Scientist: The target is a muconolactone Delta-isomerase family protein from Aurantimicrobium: MSEFMVISTFKPGTDMSDVMKVVEEEKLKVKELQAAGRMGQIFLAVPQGKVFINLDAEDAVAAEAAVKELPMSAWWDLEVFTLSGKA

The starting nanobody, numbered sequentially, is: EVQLVESGGGLVQPGGSLRLSCTASGMISSLNVMGWYRQAPGNQRELAATISNDGVIKYADSVKGRFTISRDKNTVYLQMNSLKPEDTAVYYCHLFEFLYLDGAKQYWGQGTQVTVSS

Structure prediction before any mutation:
């Protein structure tokens, strides 16, 4: 298992009313992944409107796949960063 | 706290024009939608026009082609042309702020009367 940060950015033109329809499903999936030890802390960066998701996964592909289990990922562009040390 | 400052409105003859503005003061998420809802006497409040921070626009069918919404940062403008008596209503500025897992916050202005009458 390695540690990752996935940065999720809402695609331009996203209709937030559609996103709001899945908030409860998003909460449930986040809780499930956190309880399984696959997902760590989540941060919302203002004003950029980005979601920073800490994950433990086998590799970057698995980290991205875990984020794509979230309903809101349908509206996201994802960037995956391997965390290999502390400064 | 967020406050909405509305201006514009008034009395105008059918076929006339009015321009509304609304400014959101305070710190808000970039994931937000601003616009106007309107309420005529005896009716429910209904969407007139909205615009998101990144430019996604929605109009009620009853105002399409006559109303134009635009936005400069946290200030939104509603240009109302070819006004009809049925556009008579109180127009409320509305801000929707998306907070991810915390859901959303909504804010309403005090309302601005628009009256279209001969």
């Amino acid at each position: 298992m390695s540690e990752f940060m996935v940065i999720s950015t809402f695609k331009p033109g996203t209709d937030m009313s559609d996103v709001m329809k899945v908030v409860e499903e998003e909460k449930l999936k986040v809780k499930e992944l956190q309880a399984a030890g696959r997902m760590g802390q989540i941060f919302l960066a203002v004003p950029q409107g980005k979601v920073f998701i800490n994950l433990d996964a086998e590799d970057a592909v698995a980290a991205e796949a875990a984020v794509k289990e979230l309903p809101m990922s349908a509206w996201w562009d994802l960037e995956v960063f391997t965390l290999s040390g502390k400064a | 706290e967020v406050q909405l400052v509305e201006s514009g409105g008034g009395l105008v003859q059918p076929g006339g024009s009015l321009r509304l503005s609304c400014t959101a003061s305070g710190m808000i998420s970039s994931l937000n939608v601003m616009g106007w809802y309107r309420q005529a006497p005896g009716n429910q409040r209904e969407l007139a026009a909205t615009i998101s921070n990144d430019g996604v626009i929605k109009y009620a069918d009853s105002v399409k082609g006559r109303f134009t919404i635009s936005r400069d940062k946290n200030t939104v403008y509603l240009q109302m042309n070819s006004l009809k008596p049925e556009d008579t209503a109180v127009y409320y500025c509305h801000l929707f702020e998306f907070l991810y897992l915390d859901g959303a916050k909504q804010y309403w202005g005090q309302g601005t009367q628009v009256t279209v009458s001969s």

Colleague: All structures and binding effects here are computed predictions rather than measurements.

Scientist: Does a nanobody mutant with threonine in place of Val56, phenylalanine in place of Leu99 and alanine in place of Tyr100 show enhanced predicted affinity?

Colleague: No, greatly diminished, with no reliable pose. Tyr100, in CDR3, normally hydrogen-bonds to the target's helical Glu26 and nestles against its Ile42, Leu44, Val51, Met72 and Trp76. Alanine probably leaves that largely hydrophobic site empty, though the other substitutions may contribute.

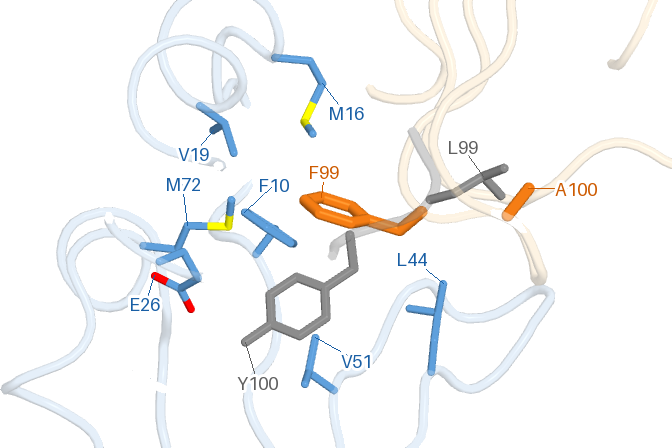
Ala100 and Phe99 laid onto the earlier pose, with old side chains gray, new ones orange and target residues, including Glu26 and Leu44, blue. In every panel, a dashed line is a polar contact in that particular model; the text goes by what most predictions agree on, which may be fewer bonds.

Scientist: With asparagine in place of Asp54 and glycine in place of Leu99, is the predicted binding stronger or weaker?

Colleague: Weaker. In CDR2, Asn54 loses aspartate's hydrogen bond to the target's Gly13 backbone. Gly99 gives up a faint contact with the target's Leu44 and may loosen CDR3.

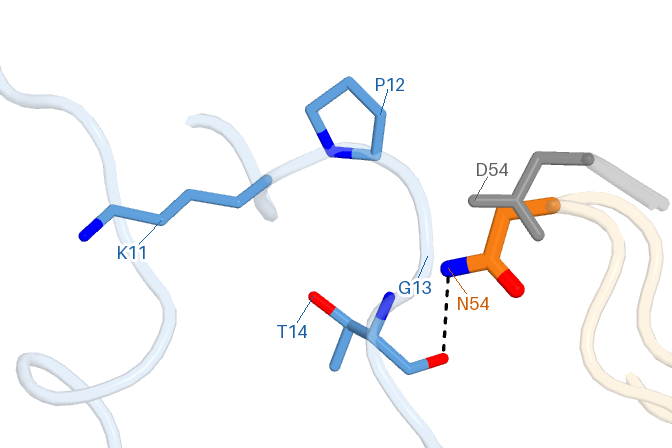
Asparagine in place of Asp54, with target residues Lys11 to Thr14.

Scientist: Is predicted binding gained or reduced with tyrosine in place of Leu31 and isoleucine in place of Leu99?

Colleague: Gained, so this becomes the running best. In CDR1, Tyr31 keeps leucine's contacts with the target's Phe10 and Gly49, hydrogen-bonds to both backbones and reaches Met16. Ile99 settles against the target's Val46. Together these seem to outweigh losing the salt bridge between the binder's Lys58 and the target's Asp15.

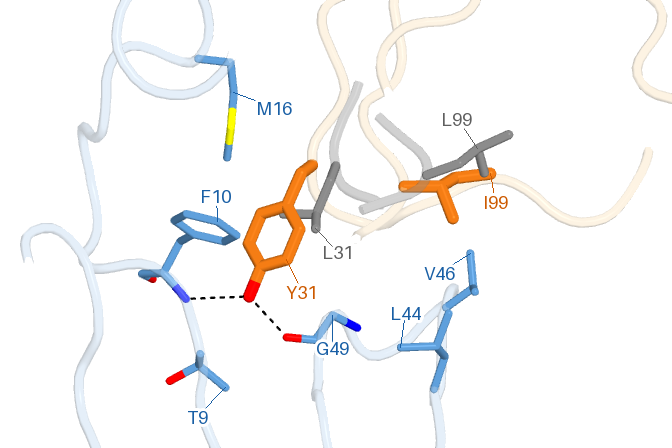
Tyr31 and Ile99, with the target's Phe10, Met16, Val46 and Gly49.

Scientist: So if I introduce alanine in place of Ser29, tryptophan in place of Tyr31 and arginine in place of Tyr100, does predicted binding go down?

Colleague: Yes, it drops steeply, and no dependable pose emerges. Arginine could in principle pair with the target's Glu26, but it brings charge among hydrophobic side chains. Tyr31's hydroxyl disappears too.

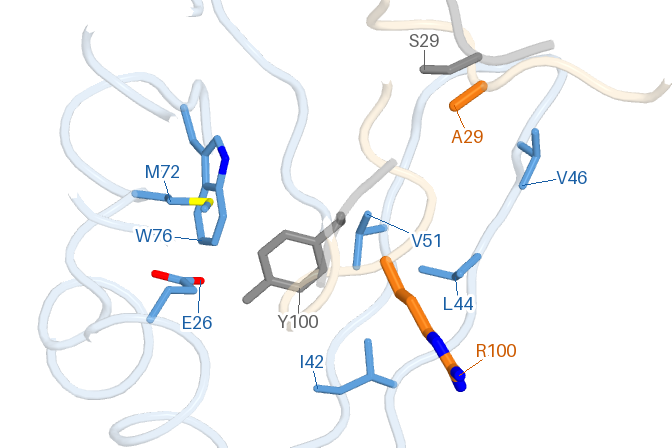
Arg100 and Ala29, with the target's Glu26, Val46 and Trp76.

Scientist: Should I expect aspartate in place of Ile99 and methionine in place of Tyr100 to leave binding intact, or change it?

Colleague: Expect a large change for the worse, with the pose uncertain. Aspartate puts charge where isoleucine meets the target's greasy Val46, and methionine, though hydrophobic, lacks tyrosine's ring and hydroxyl.

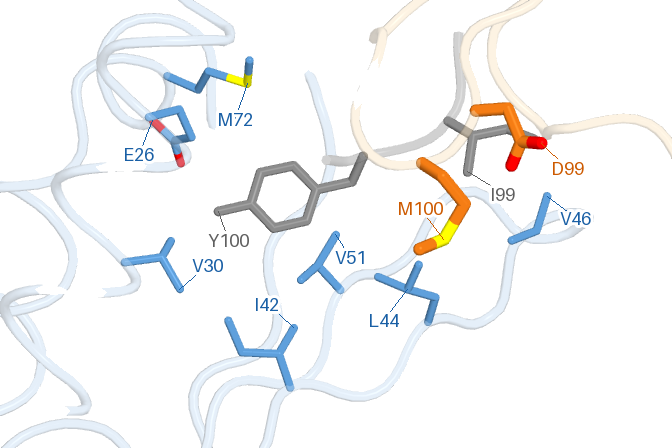
Met100 and Asp99 laid onto the earlier pose, with the target's Glu26 and Val46.

Scientist: Is predicted affinity enhanced by valine in place of Ser29, serine in place of Tyr31 and valine in place of Ala104?

Colleague: No, sharply diminished. Ser31 only grazes the target's Met16, losing tyrosine's packing and hydrogen bonds, probably because it is too short. Val29 stays marginal, and CDR3's Val104 loses alanine's contact with the target's Met20.

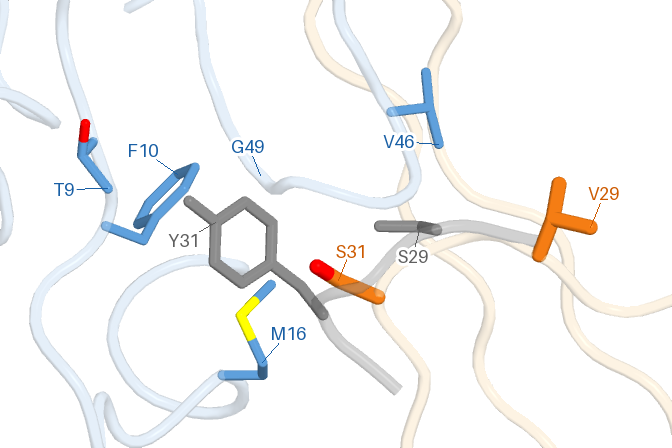
Ser31 and Val29, with the target's Phe10, Met16 and Val46.

Scientist: Is the mutant with proline in place of Ile28, phenylalanine in place of Asp54 and tyrosine in place of Phe98 predicted to be stronger or weaker than the running best?

Colleague: Much weaker, without a credible pose. CDR3's Phe98 ordinarily lies against the target's Phe10, Met16, Val19, Met20, Val23 and Met72, where a hydroxyl may find no partner. Proline could also distort CDR1.

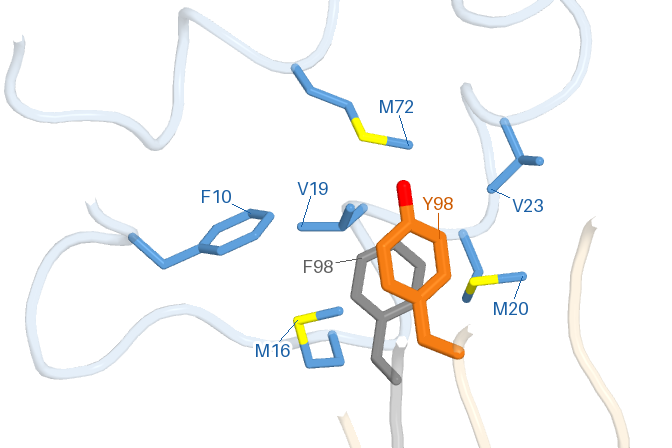
Tyrosine in place of Phe98, with the target's Phe10, Val19 and Met72.

Scientist: Is modelled binding gained or reduced with tryptophan in place of Tyr100, methionine in place of Leu101 and arginine in place of Gly103?

Colleague: Heavily reduced, and the pose is unresolved. Tryptophan may be too bulky for tyrosine's site. However, the mutant also replaces Leu101, which rests on the target's Lys27 and Val30, and adds charge near the target's Met20.

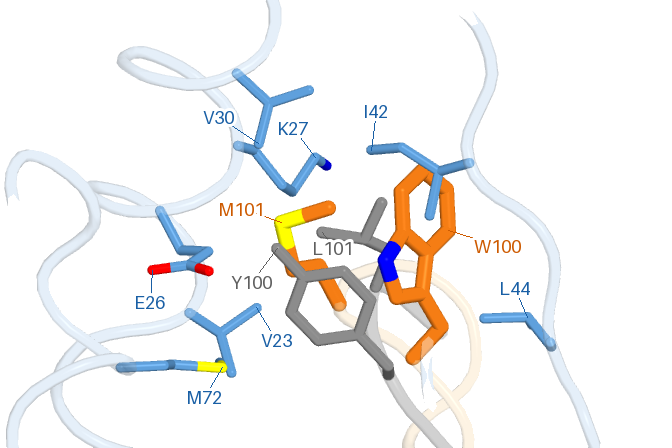
Trp100 and Met101, with the target's Glu26, Lys27 and Val30.

Scientist: If I put leucine in place of Asp54 and glutamate in place of Tyr100, does predicted binding fall?

Colleague: Yes, a long way, and the nanobody shifts. Glu100 merely brushes the target's Leu44, plausibly repelled by Glu26 and ill suited to hydrophobic surroundings. Leu54 cannot keep the hydrogen bond to the target's Gly13.

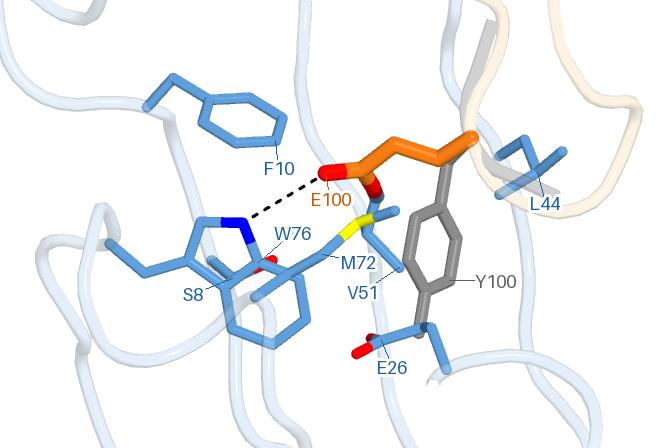
Glutamate in place of Tyr100, with the target's Glu26 and Leu44.

Scientist: Should I expect isoleucine in place of Ser30, tyrosine in place of Asn53 and glutamate in place of Phe96 to change binding?

Colleague: Yes, for the better in the predictions, making this the running best. Ile30 trades hydrogen bonds to the target's Val46 and Gly49 backbones for packing against Gln48, and the binder's Met27 gains contact with Val46. Tyr53 skims the target's Thr14 and Met16, while Glu96 loses Phe96's contact with Met16. Better CDR1 packing may explain it, but no substitution is isolated.

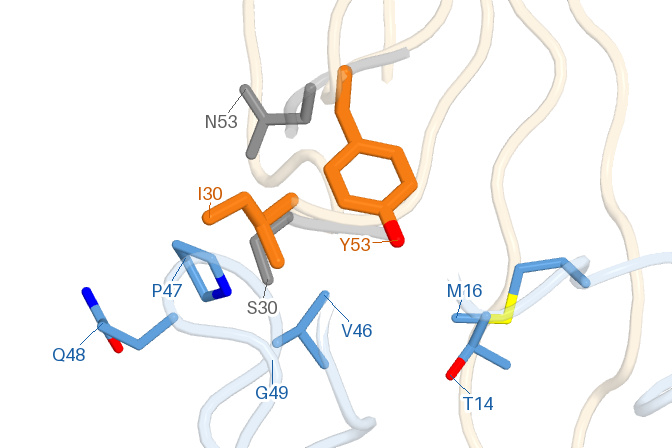
Ile30 and Tyr53, with the target's Thr14, Met16 and Gln48.

Scientist: Does predicted affinity improve with isoleucine in place of Ser29, tryptophan in place of Ile30 and valine in place of Tyr100?

Colleague: No, it is far lower, with no trustworthy pose. Valine is too short to fill tyrosine's site and cannot hydrogen-bond to the target's Glu26. The larger CDR1 side chains might add crowding.

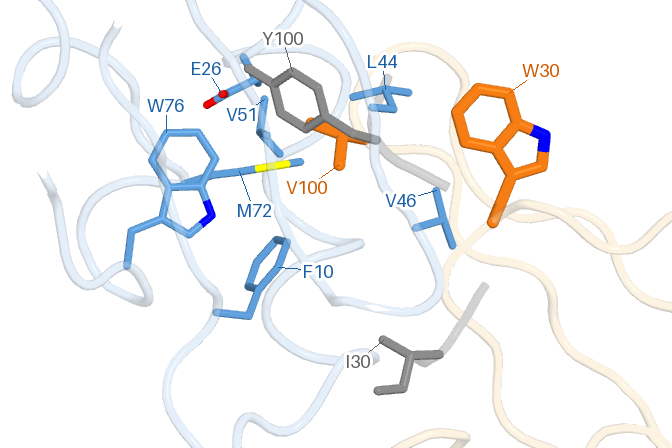
Val100 and Trp30, with the target's Glu26, Val46 and Val51.

Scientist: With serine in place of Asp54 and isoleucine in place of Ala104, is the modelled binder stronger or weaker?

Colleague: Neither, about on par, so the running best stays. Asp54 has already lost its hydrogen bond to the target's Gly13, leaving little to forfeit. Ile104 leans on the target's Met20, as alanine does.

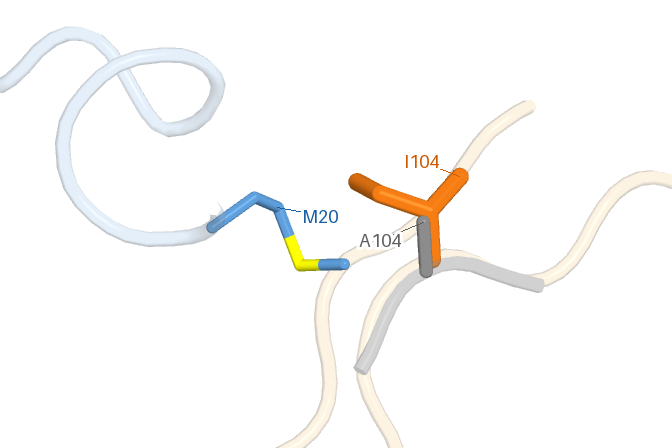
Isoleucine in place of Ala104, with the target's Met20.

Scientist: Is predicted binding gained or reduced with lysine in place of Ile30, histidine in place of Tyr31 and asparagine in place of Tyr53?

Colleague: Neither; it's essentially unchanged, and these aren't kept. His31 loses tyrosine's hydrogen bonds, but its ring still meets the target's Phe10 and Met16. Lys30 may compensate, lying against the target's Gln48 and Gly49 and restoring a backbone hydrogen bond to Val46. Asn53 gives up only faint contacts.

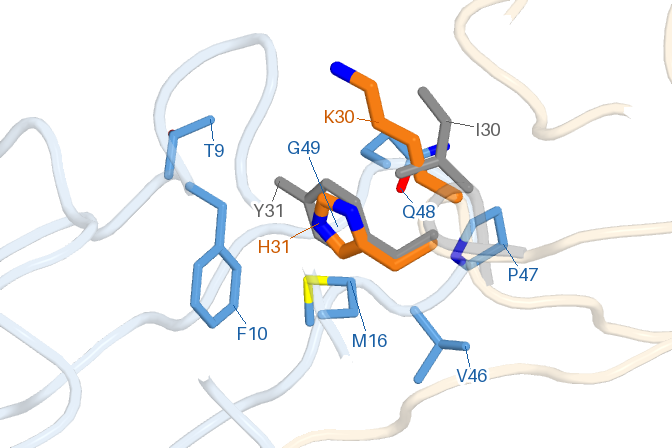
His31 and Lys30, with the target's Phe10, Met16 and Gln48.

Scientist: If I introduce histidine in place of Ile28, glutamate in place of Ile30 and leucine in place of Ile99, does computed binding go down?

Colleague: Yes, considerably. Glu30 moves from the target's Gln48 to Val46 and Pro47, the binder's Met27 loses both those contacts, and His28 and Leu99 make no lasting ones. Disrupted hydrophobic packing seems to cost more than renewed CDR2 contacts repay.

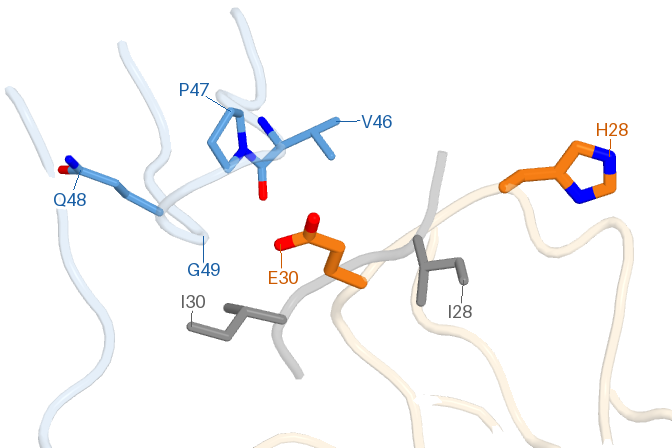
Glu30 and His28, with target residues Val46 to Gly49.

Scientist: Should I expect glutamate in place of Asp54, lysine in place of Tyr100 and proline in place of Leu101 to leave binding intact?

Colleague: No, the prediction is far worse, with no settled pose. Lysine replaces a well-packed ring with a charge, and proline may bend CDR3 while sacrificing leucine's contacts with the target's Glu26 and Lys27.

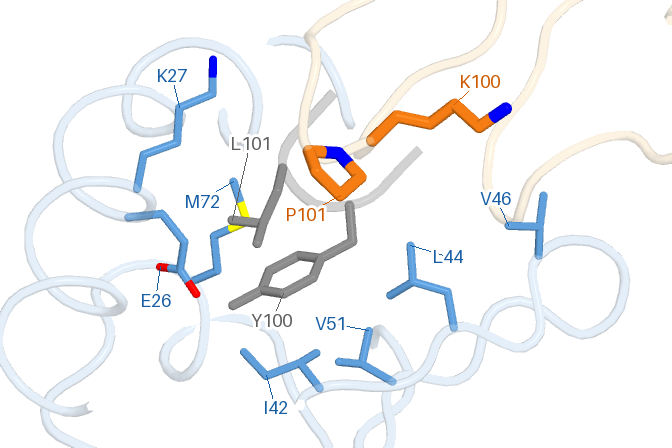
Lys100 and Pro101 laid onto the earlier pose, with the target's Glu26 and Lys27.

Scientist: Do leucine in place of Ser29 and phenylalanine in place of Tyr100 enhance predicted affinity?

Colleague: No, they diminish it greatly. Phe100 lacks only the hydroxyl, yet loses the hydrogen bond to the target's Glu26 and retains packing on Val51 alone, suggesting that bond positions the ring. Leu29 may share the blame, since it takes up the target's Val46 while the binder's Met27 loses it.

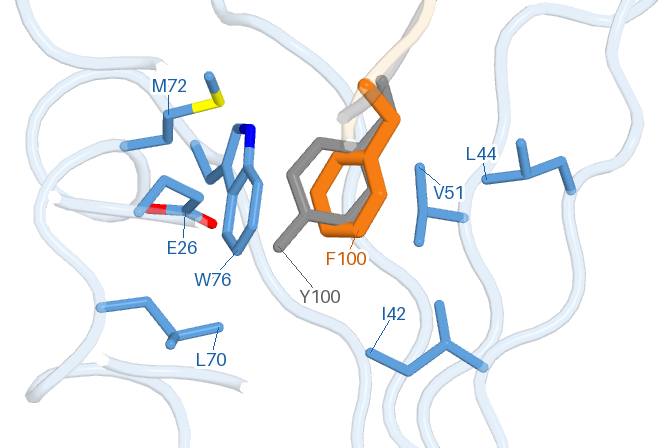
Phenylalanine in place of Tyr100, with the target's Glu26 and Val51.

Scientist: With phenylalanine in place of Tyr31, tyrosine in place of Phe98 and serine in place of Tyr100, is predicted binding stronger or weaker?

Colleague: Far weaker, with no convincing pose. Serine's hydroxyl probably cannot reach the target's Glu26, and it has no ring to pack. All three central aromatics change, so their effects can't be separated.

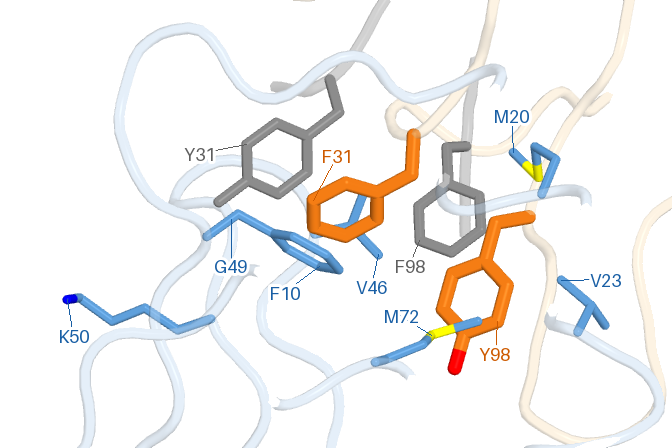
Tyr98 and Phe31, with the target's Phe10, Met20 and Gly49.

Scientist: Is predicted binding gained or reduced with glutamine in place of Glu97, leucine in place of Ala104 and asparagine in place of Gln106?

Colleague: Gained, giving a new running best. Leu104 rests on the target's Met20, as alanine does, while CDR3 positions 97 and 106 make no stable target contact before or after. The contacts don't explain the gain, especially since the mutant with Ile104 shows none.

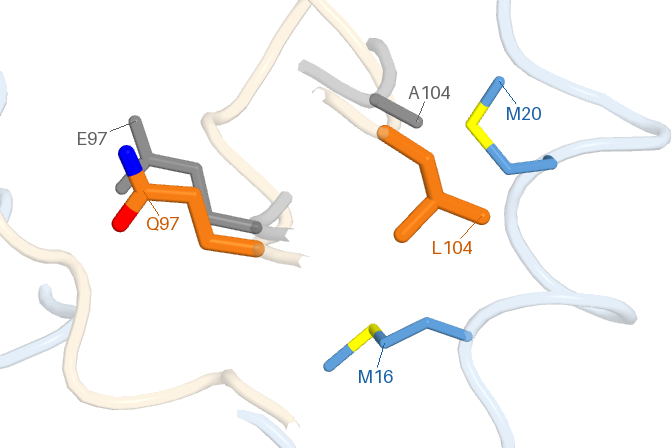
Leu104 and Gln97, with the target's Met16 and Met20.

Scientist: Which design is best overall?

Colleague: This one, carrying Ile30, Tyr31, Tyr53, Glu96, Gln97, Ile99, Leu104 and Asn106. It has a confidently modelled interface and is predicted to bind far better than the start: EVQLVESGGGLVQPGGSLRLSCTASGMISIYNVMGWYRQAPGNQRELAATISYDGVIKYADSVKGRFTISRDKNTVYLQMNSLKPEDTAVYYCHLEQFIYLDGLKNYWGQGTQVTVSS

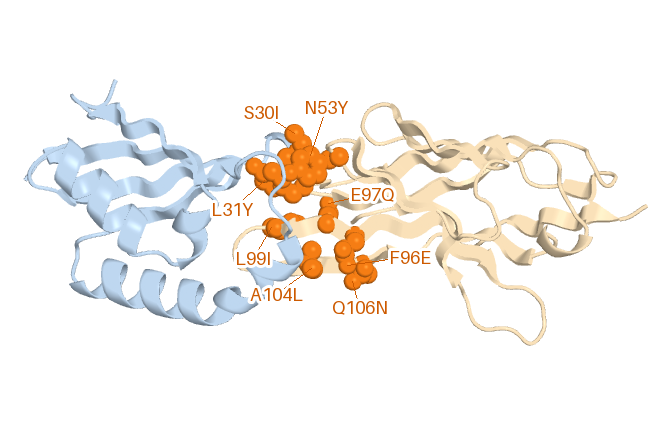
The final complex, target pale blue and nanobody pale orange, with changed side chains as orange spheres.

Scientist: What does this target want from a binder?

Colleague: The predictions favor tyrosine at binder position 100, combining hydrophobic packing with a hydrogen bond to the target's Glu26. Every mutant replacing it fares far worse, though each carries other substitutions. They also favor phenylalanine at 98 against the target's methionine-rich patch, and a ring at 31, tyrosine or possibly histidine, against its Phe10 and Met16.

Around that core, the favored binder has Met27 and Ile99 on the target's Val46, isoleucine or perhaps lysine at 30 on its Gln48, Leu101 on its Glu26 and Lys27, and leucine at 104 on its Met20. CDR2's polar contacts appear expendable. The predictions argue against charge at 99 or 100, shrinking the aromatics to small side chains, adding a hydroxyl at 98, and proline at 28 or 101.